A phenylalanine ends the target sequence, closing a greasy stretch that offers a binder a broad nonpolar surface. The target is ketosteroid isomerase from Cellvibrionales, and the binder is a nanobody.

Target: MSISVLENAKPHPARTASMKSIQAVESKDRESWLSMWHPDGIIEDPVGVSPLNPEGDGHQGIEKITAFYDNVIANSNTHFHIRESFACGNECANVGTITGKTEDGSVTRCELVMVYKVDDDGKVLSLRAFWEFDELINDIF

Starting nanobody: DVQLQASGGGSVQAGGSLRLSCVASQNLSSFLYMGWYRQVPGSQRERVALIFGTYKKYAGSVEGRFTISRDNAKNSIYLQMNNLKPEDSAVYYCRANRSRSYWGQGTQVTVSS

The predicted pose of the binder on its target:
């Protein structure tokens, strides 16, 4: 696990939220991860119309965000490797790689940009993840 | 845990069709992706088809002839195999993946000239 770029960067509310989100995902800490969200928050992962979100409208609200955790995050073996982090306004963009380890020992890799947006209290308003679906398919097939 | 039961194999002449079925013991929505693979004795297991959400991908050797599909109401995934060739003869395995892969027991397909 490599989030030292986040730990060593200037403190910023959105960067801090992104770091806590990553830590909660990797440790499977459901309660902590869910508590970070504004009740009207949205997850777009990936952003836009995709086979994982045919309508392209994301996972809006705490009910759908909870379902996203239970159906996707809880069933994953995901680790984050952040190379660059840029904080602006109430948002932070992180550039890096998500890796997943399958039961047969193979490693999948997904290059992405993740953008977190927070409210004045530091609650996550949105997560927008930019990654290319076809690249993931090449790894899992 | 999770059980996958593959069926629908058999013997058919070249040019024929078969439809394989794979029934899961859990809702298909609980899996991230599913697929079909095949193996000939003495060879490595090879990819045939994958379904992930609305996305489908095929090995080049079967594209245009095989179609993967799913029926959530029956907890089943299918492989429709058309214009079968002797080289399609193999044991076909279904796969479903969530946090790990689960595999069916296989179903034999034999295509004669």

The structures and outcomes here are all model predictions, untested by experiment. Numbering is sequential along each chain, with no antibody scheme. Each trial mutates the best nanobody so far, called the reference.

At the start, the binder's Y33, R47, L50, F52, Y55 and K57 gather around the target's F133, I137, I140 and F141, with P51 and L52 alongside. The binder's CDR3 loop reaches target N75 and E103.

Q: What happens with G to F at position 53, R to N at position 98 and S to G at position 99?

A: The design ranks far higher and becomes the reference. In CDR2, glycine only grazed target P51, whereas F53 lies against target L52, N71 and V72, plausibly covering exposed nonpolar surface. In CDR3, N98 touches target N75 more lightly than arginine did, and G99 keeps the backbone hydrogen bond to it. Binder S29, L32 and R47 also gain contacts, so no single mutation can take the credit.

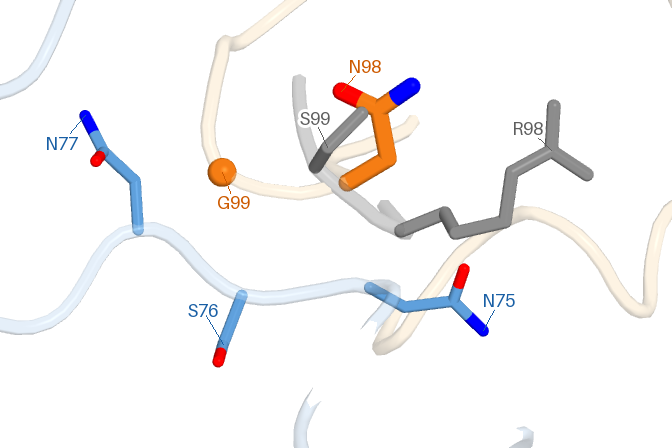
S to G at 99 and R to N at 98 beside target N75, S76 and N77, with old side chains gray, new ones orange and target residues blue. These views use one predicted model apiece and draw its polar contacts as dashes; the discussion ignores those that don't recur across predictions.

Q: What about Y to H at position 33, N to V at position 97 and R to K at position 100?

A: The rank is about the same, and the reference stays. H33 in CDR1 meets target I140 as tyrosine did, and position 97 remains peripheral. K100 still touches target E103 but loses arginine's salt bridge, suggesting that this charge pair is dispensable.

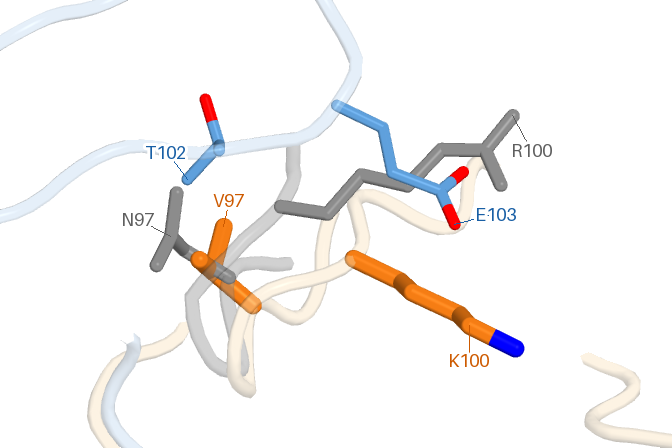
R to K at 100 and N to V at 97, near target T102 and E103.

Q: How does Y to H at position 33 fare with T to D at position 54?

A: This is a better predicted binder and the new reference, carrying both mutations forward. H33 keeps the contact with target I140, and neither residue at 54 touches the target consistently. Binder R47 gains a hydrogen bond to the backbone of target F141, and S101 replaces R100 against target E103. The mutated residues' own contacts do not explain the gain.

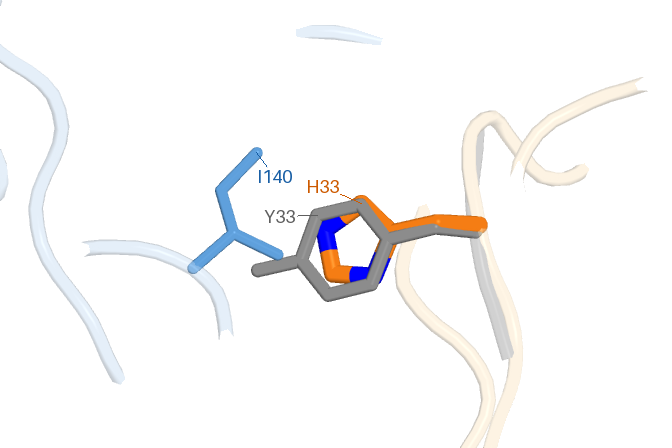
Y to H at 33, beside target I140.

Q: What follows from L to N at position 32, F to P at position 53 and Y to F at position 58?

A: The variant ranks far lower. N32 in CDR1 trades leucine's contact with target V72 for a hydrogen bond to the target's N75 backbone. P53 leaves target L52 and V72, while position 58 stays marginal. The new bond probably cannot repay the lost nonpolar cover.

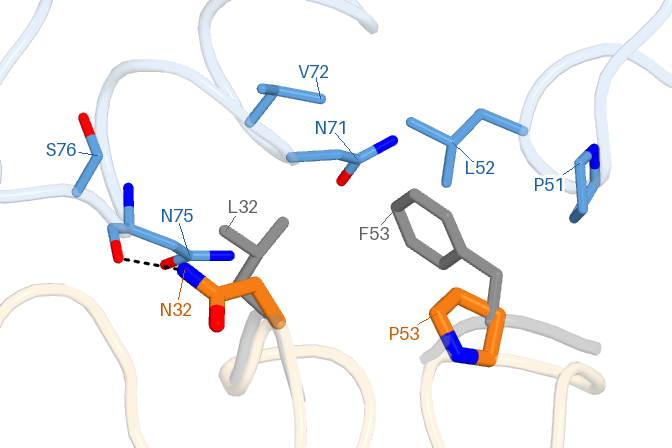
L to N at 32 and F to P at 53, near target L52, V72 and N75.

Q: And F to V at position 52, K to N at position 57 and R to T at position 100?

A: Predicted binding is far poorer, with no reliable placement on the target. F52 had nestled among target L52, F133, I137 and I140, and K57 lay along I137 and F141. Shortening both may strip cover from this patch. R100 had no lasting contact to lose.

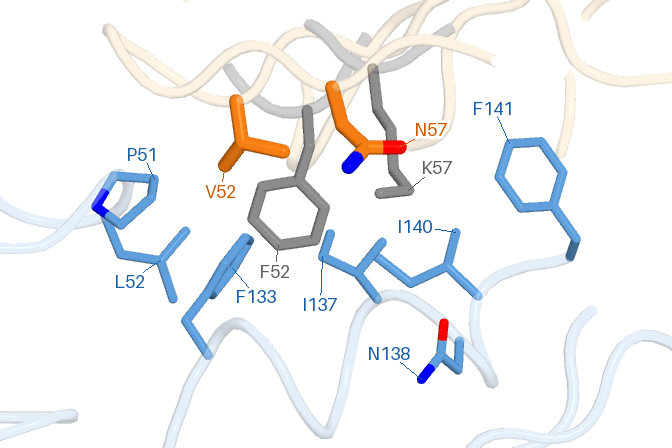
F to V at 52 and K to N at 57, near target F133, I137 and F141.

Q: What comes of Y to L at position 55, K to S at position 57 and G to S at position 99?

A: These mutations are expected to reduce affinity greatly, and the binding geometry becomes uncertain. Y55 had spanned target P51, F133 and I137. Leucine lacks its flat ring, and serine lacks the long carbon chain that K57 laid against target F141.

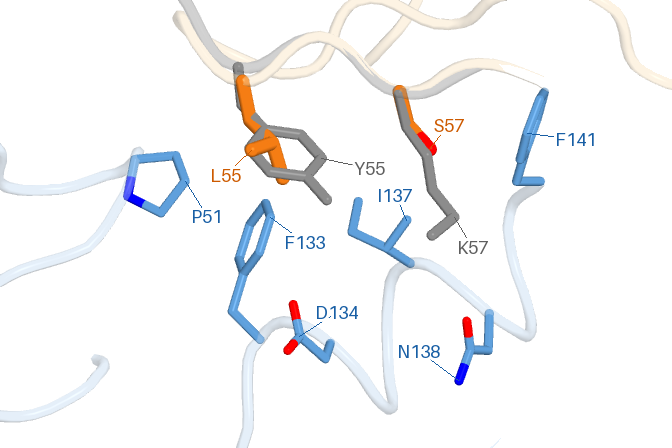
Y to L at 55 and K to S at 57, overlaid on the reference pose near target P51, I137 and F141.

Q: How about S to G at position 30, G to P at position 99 and S to T at position 101?

A: The design falls far below the reference. P99 touches target N75, S76 and N77 but loses the backbone hydrogen bond, plausibly because proline has no amide hydrogen to donate. T101 slips off target E103, and position 30 remains on the fringe.

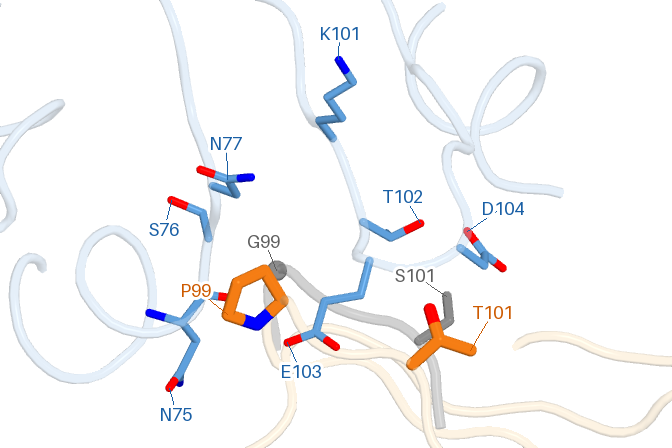
G to P at 99 and S to T at 101, near target N75, N77 and E103.

Q: What do L to H at position 32, L to Y at position 50 and S to H at position 101 do?

A: They give a much poorer predicted binder with no dependable pose. L50 in CDR2 had fitted against target I137 and F141, where tyrosine may be too bulky. Histidines also replace the residues that met target V72 and E103, so the cause is unresolved.

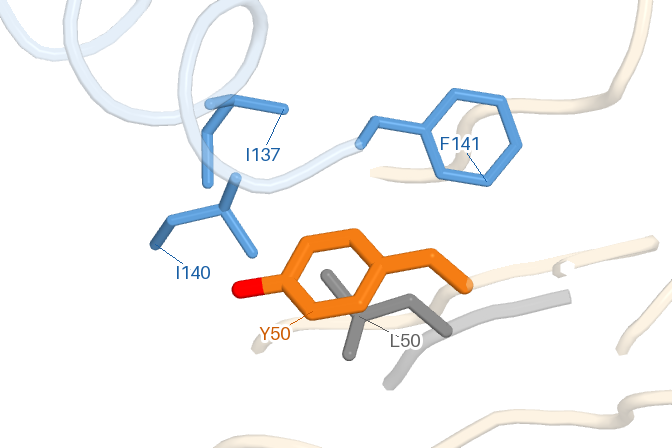
L to Y at 50, beside target I137, I140 and F141.

Q: What about L to I at position 32 with F to D at position 52?

A: The rank drops sharply, and no convincing complex emerges. Aspartate would put a charge where the ring met the target's F133 and isoleucines, probably a costly burial. I32 stays nonpolar but branches differently from the leucine that touched target V72.

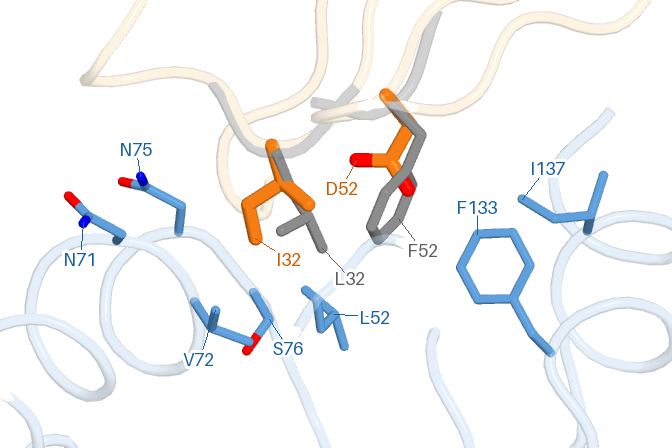
F to D at 52 and L to I at 32, overlaid on the reference pose near target V72, F133 and I137.

Q: And S to G at position 29, G to S at position 99 and S to P at position 101?

A: The result ranks much lower. G29 and S99 both preserve backbone hydrogen bonds to target N75, and P101 shifts from target E103 to T102. Binder R95 loses its bond to the target's I140 backbone. These modest changes do not clearly explain so large a fall.

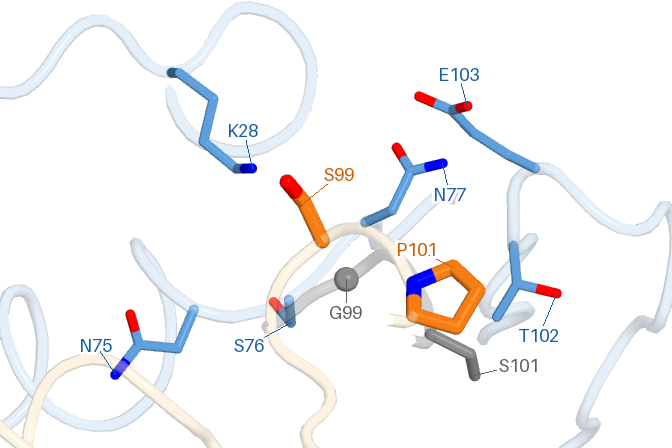
G to S at 99 and S to P at 101, near target N75, T102 and E103.

Q: How does F to L at position 31 fare with F to L at position 52?

A: The pair is expected to reduce affinity substantially. Position 31 only brushes target N75 either way. Leucine at 52 merely skims the residues that phenylalanine pressed against, and binder L32 loses target V72. Being nonpolar seems insufficient at 52 without the ring's reach.

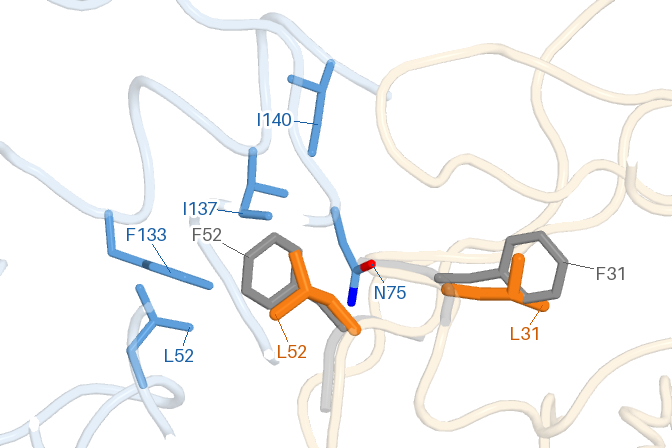
F to L at 52 and 31, near target N75, F133, I137 and I140.

Q: What happens with H to I at position 33, F to M at position 53 and Y to S at position 55?

A: The variant ranks far lower and cannot be placed with confidence. The rings that met target I140, V72 and P51 disappear together, which may leave too little broad, rigid surface to seat the binder.

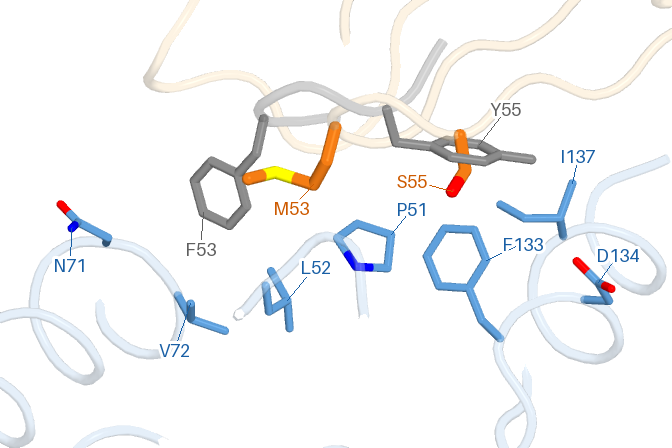
F to M at 53 and Y to S at 55, near target P51, L52, V72 and F133.

Q: What about L to K at position 32, F to D at position 53 and R to K at position 95?

A: This is a far poorer predicted binder, with an unsettled pose. Charges replace the nonpolar side chains around target V72, a likely mismatch. In CDR3, lysine may also fail to reproduce R95's hydrogen bond to the target's I140 backbone.

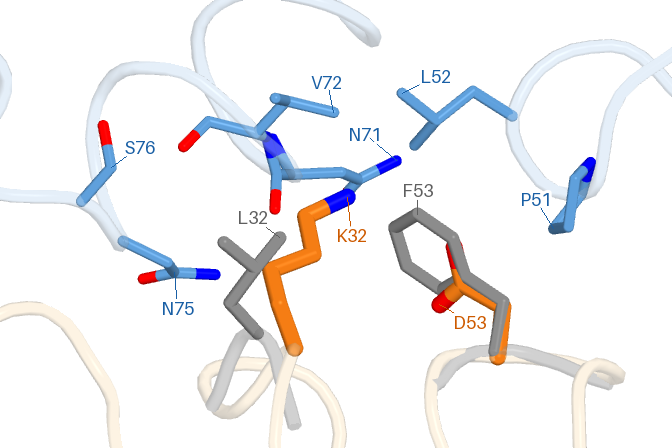
L to K at 32 and F to D at 53, overlaid on the reference pose near target L52 and V72.

Q: What follows from L to F at position 32 with G to P at position 99?

A: The design ranks far lower. Despite its size, F32 only grazes target V72 and N75, which leucine met closely. P99 touches target S76 and N77 but again forfeits the backbone bond to N75. Fit appears to matter more than bulk.

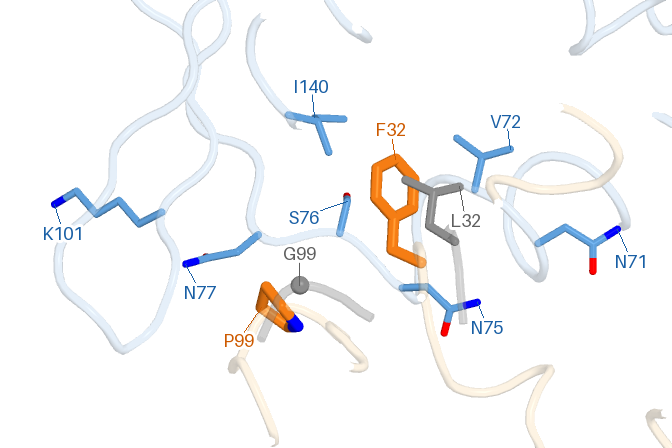
G to P at 99 and L to F at 32, near target V72, N75 and N77.

Q: And F to I at position 53, Y to H at position 55 and G to N at position 99?

A: A large loss of affinity is predicted. I53 keeps target L52 but misses V72. H55 retains tyrosine's partners, and N99 keeps the backbone bond while adding target S76 and N77. Binder R47 loses its bonds to target N138 and F141 and gains one to I140. The uncovered V72 is one possible cause.

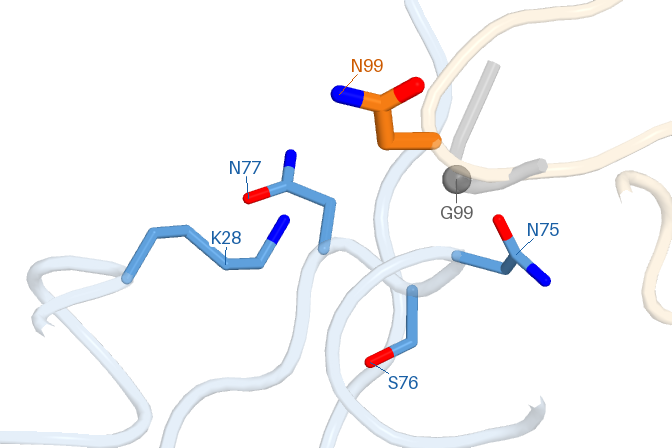
G to N at 99, beside target N75, S76 and N77.

Q: How about S to D at position 29, L to I at position 32 and N to Y at position 98?

A: The rank is far lower, and the pose is unreliable. All the original residues touched target N75, so added charge, different branching and a large ring may disturb the fit around it.

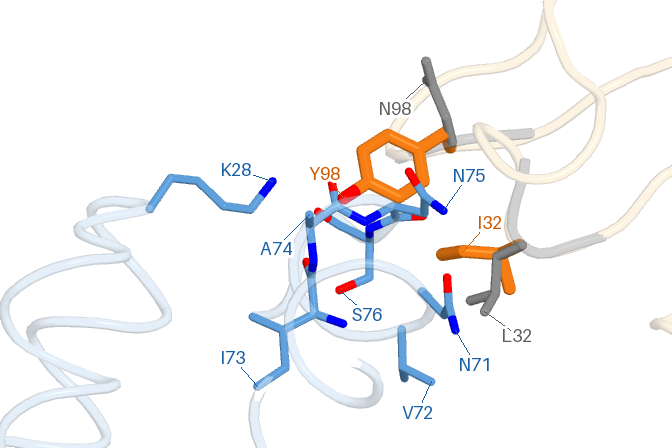
N to Y at 98 and L to I at 32, overlaid on the reference pose near target V72 and N75.

Q: What does F to V at position 52 do alongside R to Y at position 100?

A: It ranks lower, though less steeply than the earlier variants at 52. Valine keeps only a faint touch on target I137, and neither residue at 100 holds a stable contact. The missing ring is the likelier cause.

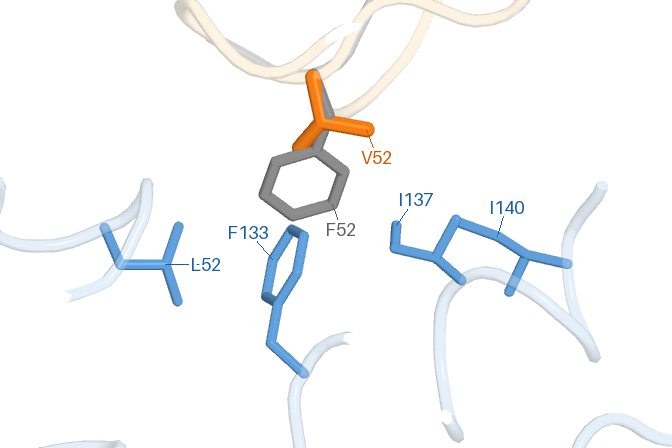
F to V at 52, near target L52, F133, I137 and I140.

Q: What about F to A at position 53 with R to F at position 100?

A: The variant is a much poorer predicted binder. A53 gives up target L52 and V72 and just brushes P51, much like the original glycine. F100 gains contact with target E103, apparently too little to compensate.

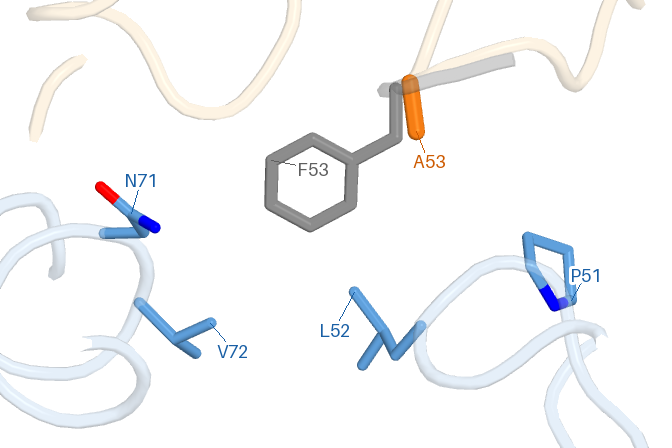
F to A at 53, near target P51, L52, N71 and V72.

The best design overall comes from the third trial, with H33, F53, D54, N98 and G99. It ranks far above the start, and its interface is predicted with confidence.

Final nanobody: DVQLQASGGGSVQAGGSLRLSCVASQNLSSFLHMGWYRQVPGSQRERVALIFFDYKKYAGSVEGRFTISRDNAKNSIYLQMNNLKPEDSAVYYCRANNGRSYWGQGTQVTVSS

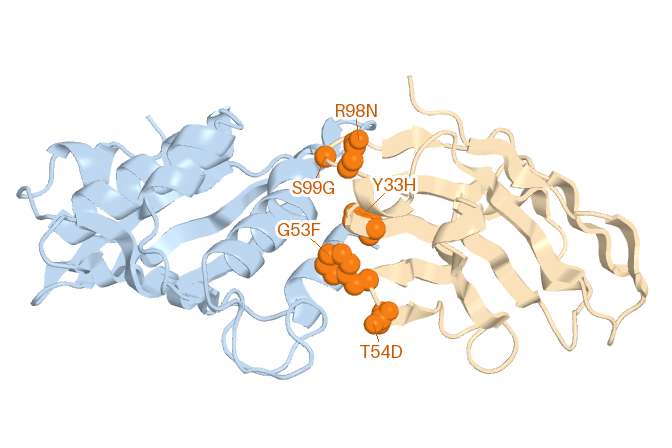
The final complex, with the target pale blue, the binder pale orange and side chains that differ from the start as orange spheres.

The predictions favor a binder that covers this target's nonpolar surface with CDR2 rings: F52 against target L52, F133, I137 and I140, F53 against target L52 and V72, and Y55 against target P51, F133 and I137. Around them, they favor leucine at 32 for target V72, and L50 and the long chain of K57 for target I137 and F141. Histidine or tyrosine at 33 can meet target I140.

Polar anchoring comes from binder S29 and G99, whose backbones bond to target N75, and from R47 and R95, which bond to the backbone at the target's end. A salt bridge to target E103 appears optional.

Because mutations came in groups, individual preferences remain inferences. The predictions argue against shrinking the CDR2 rings, placing charge at 32, 52 or 53, replacing leucine at 32 or 50, and putting proline at 99.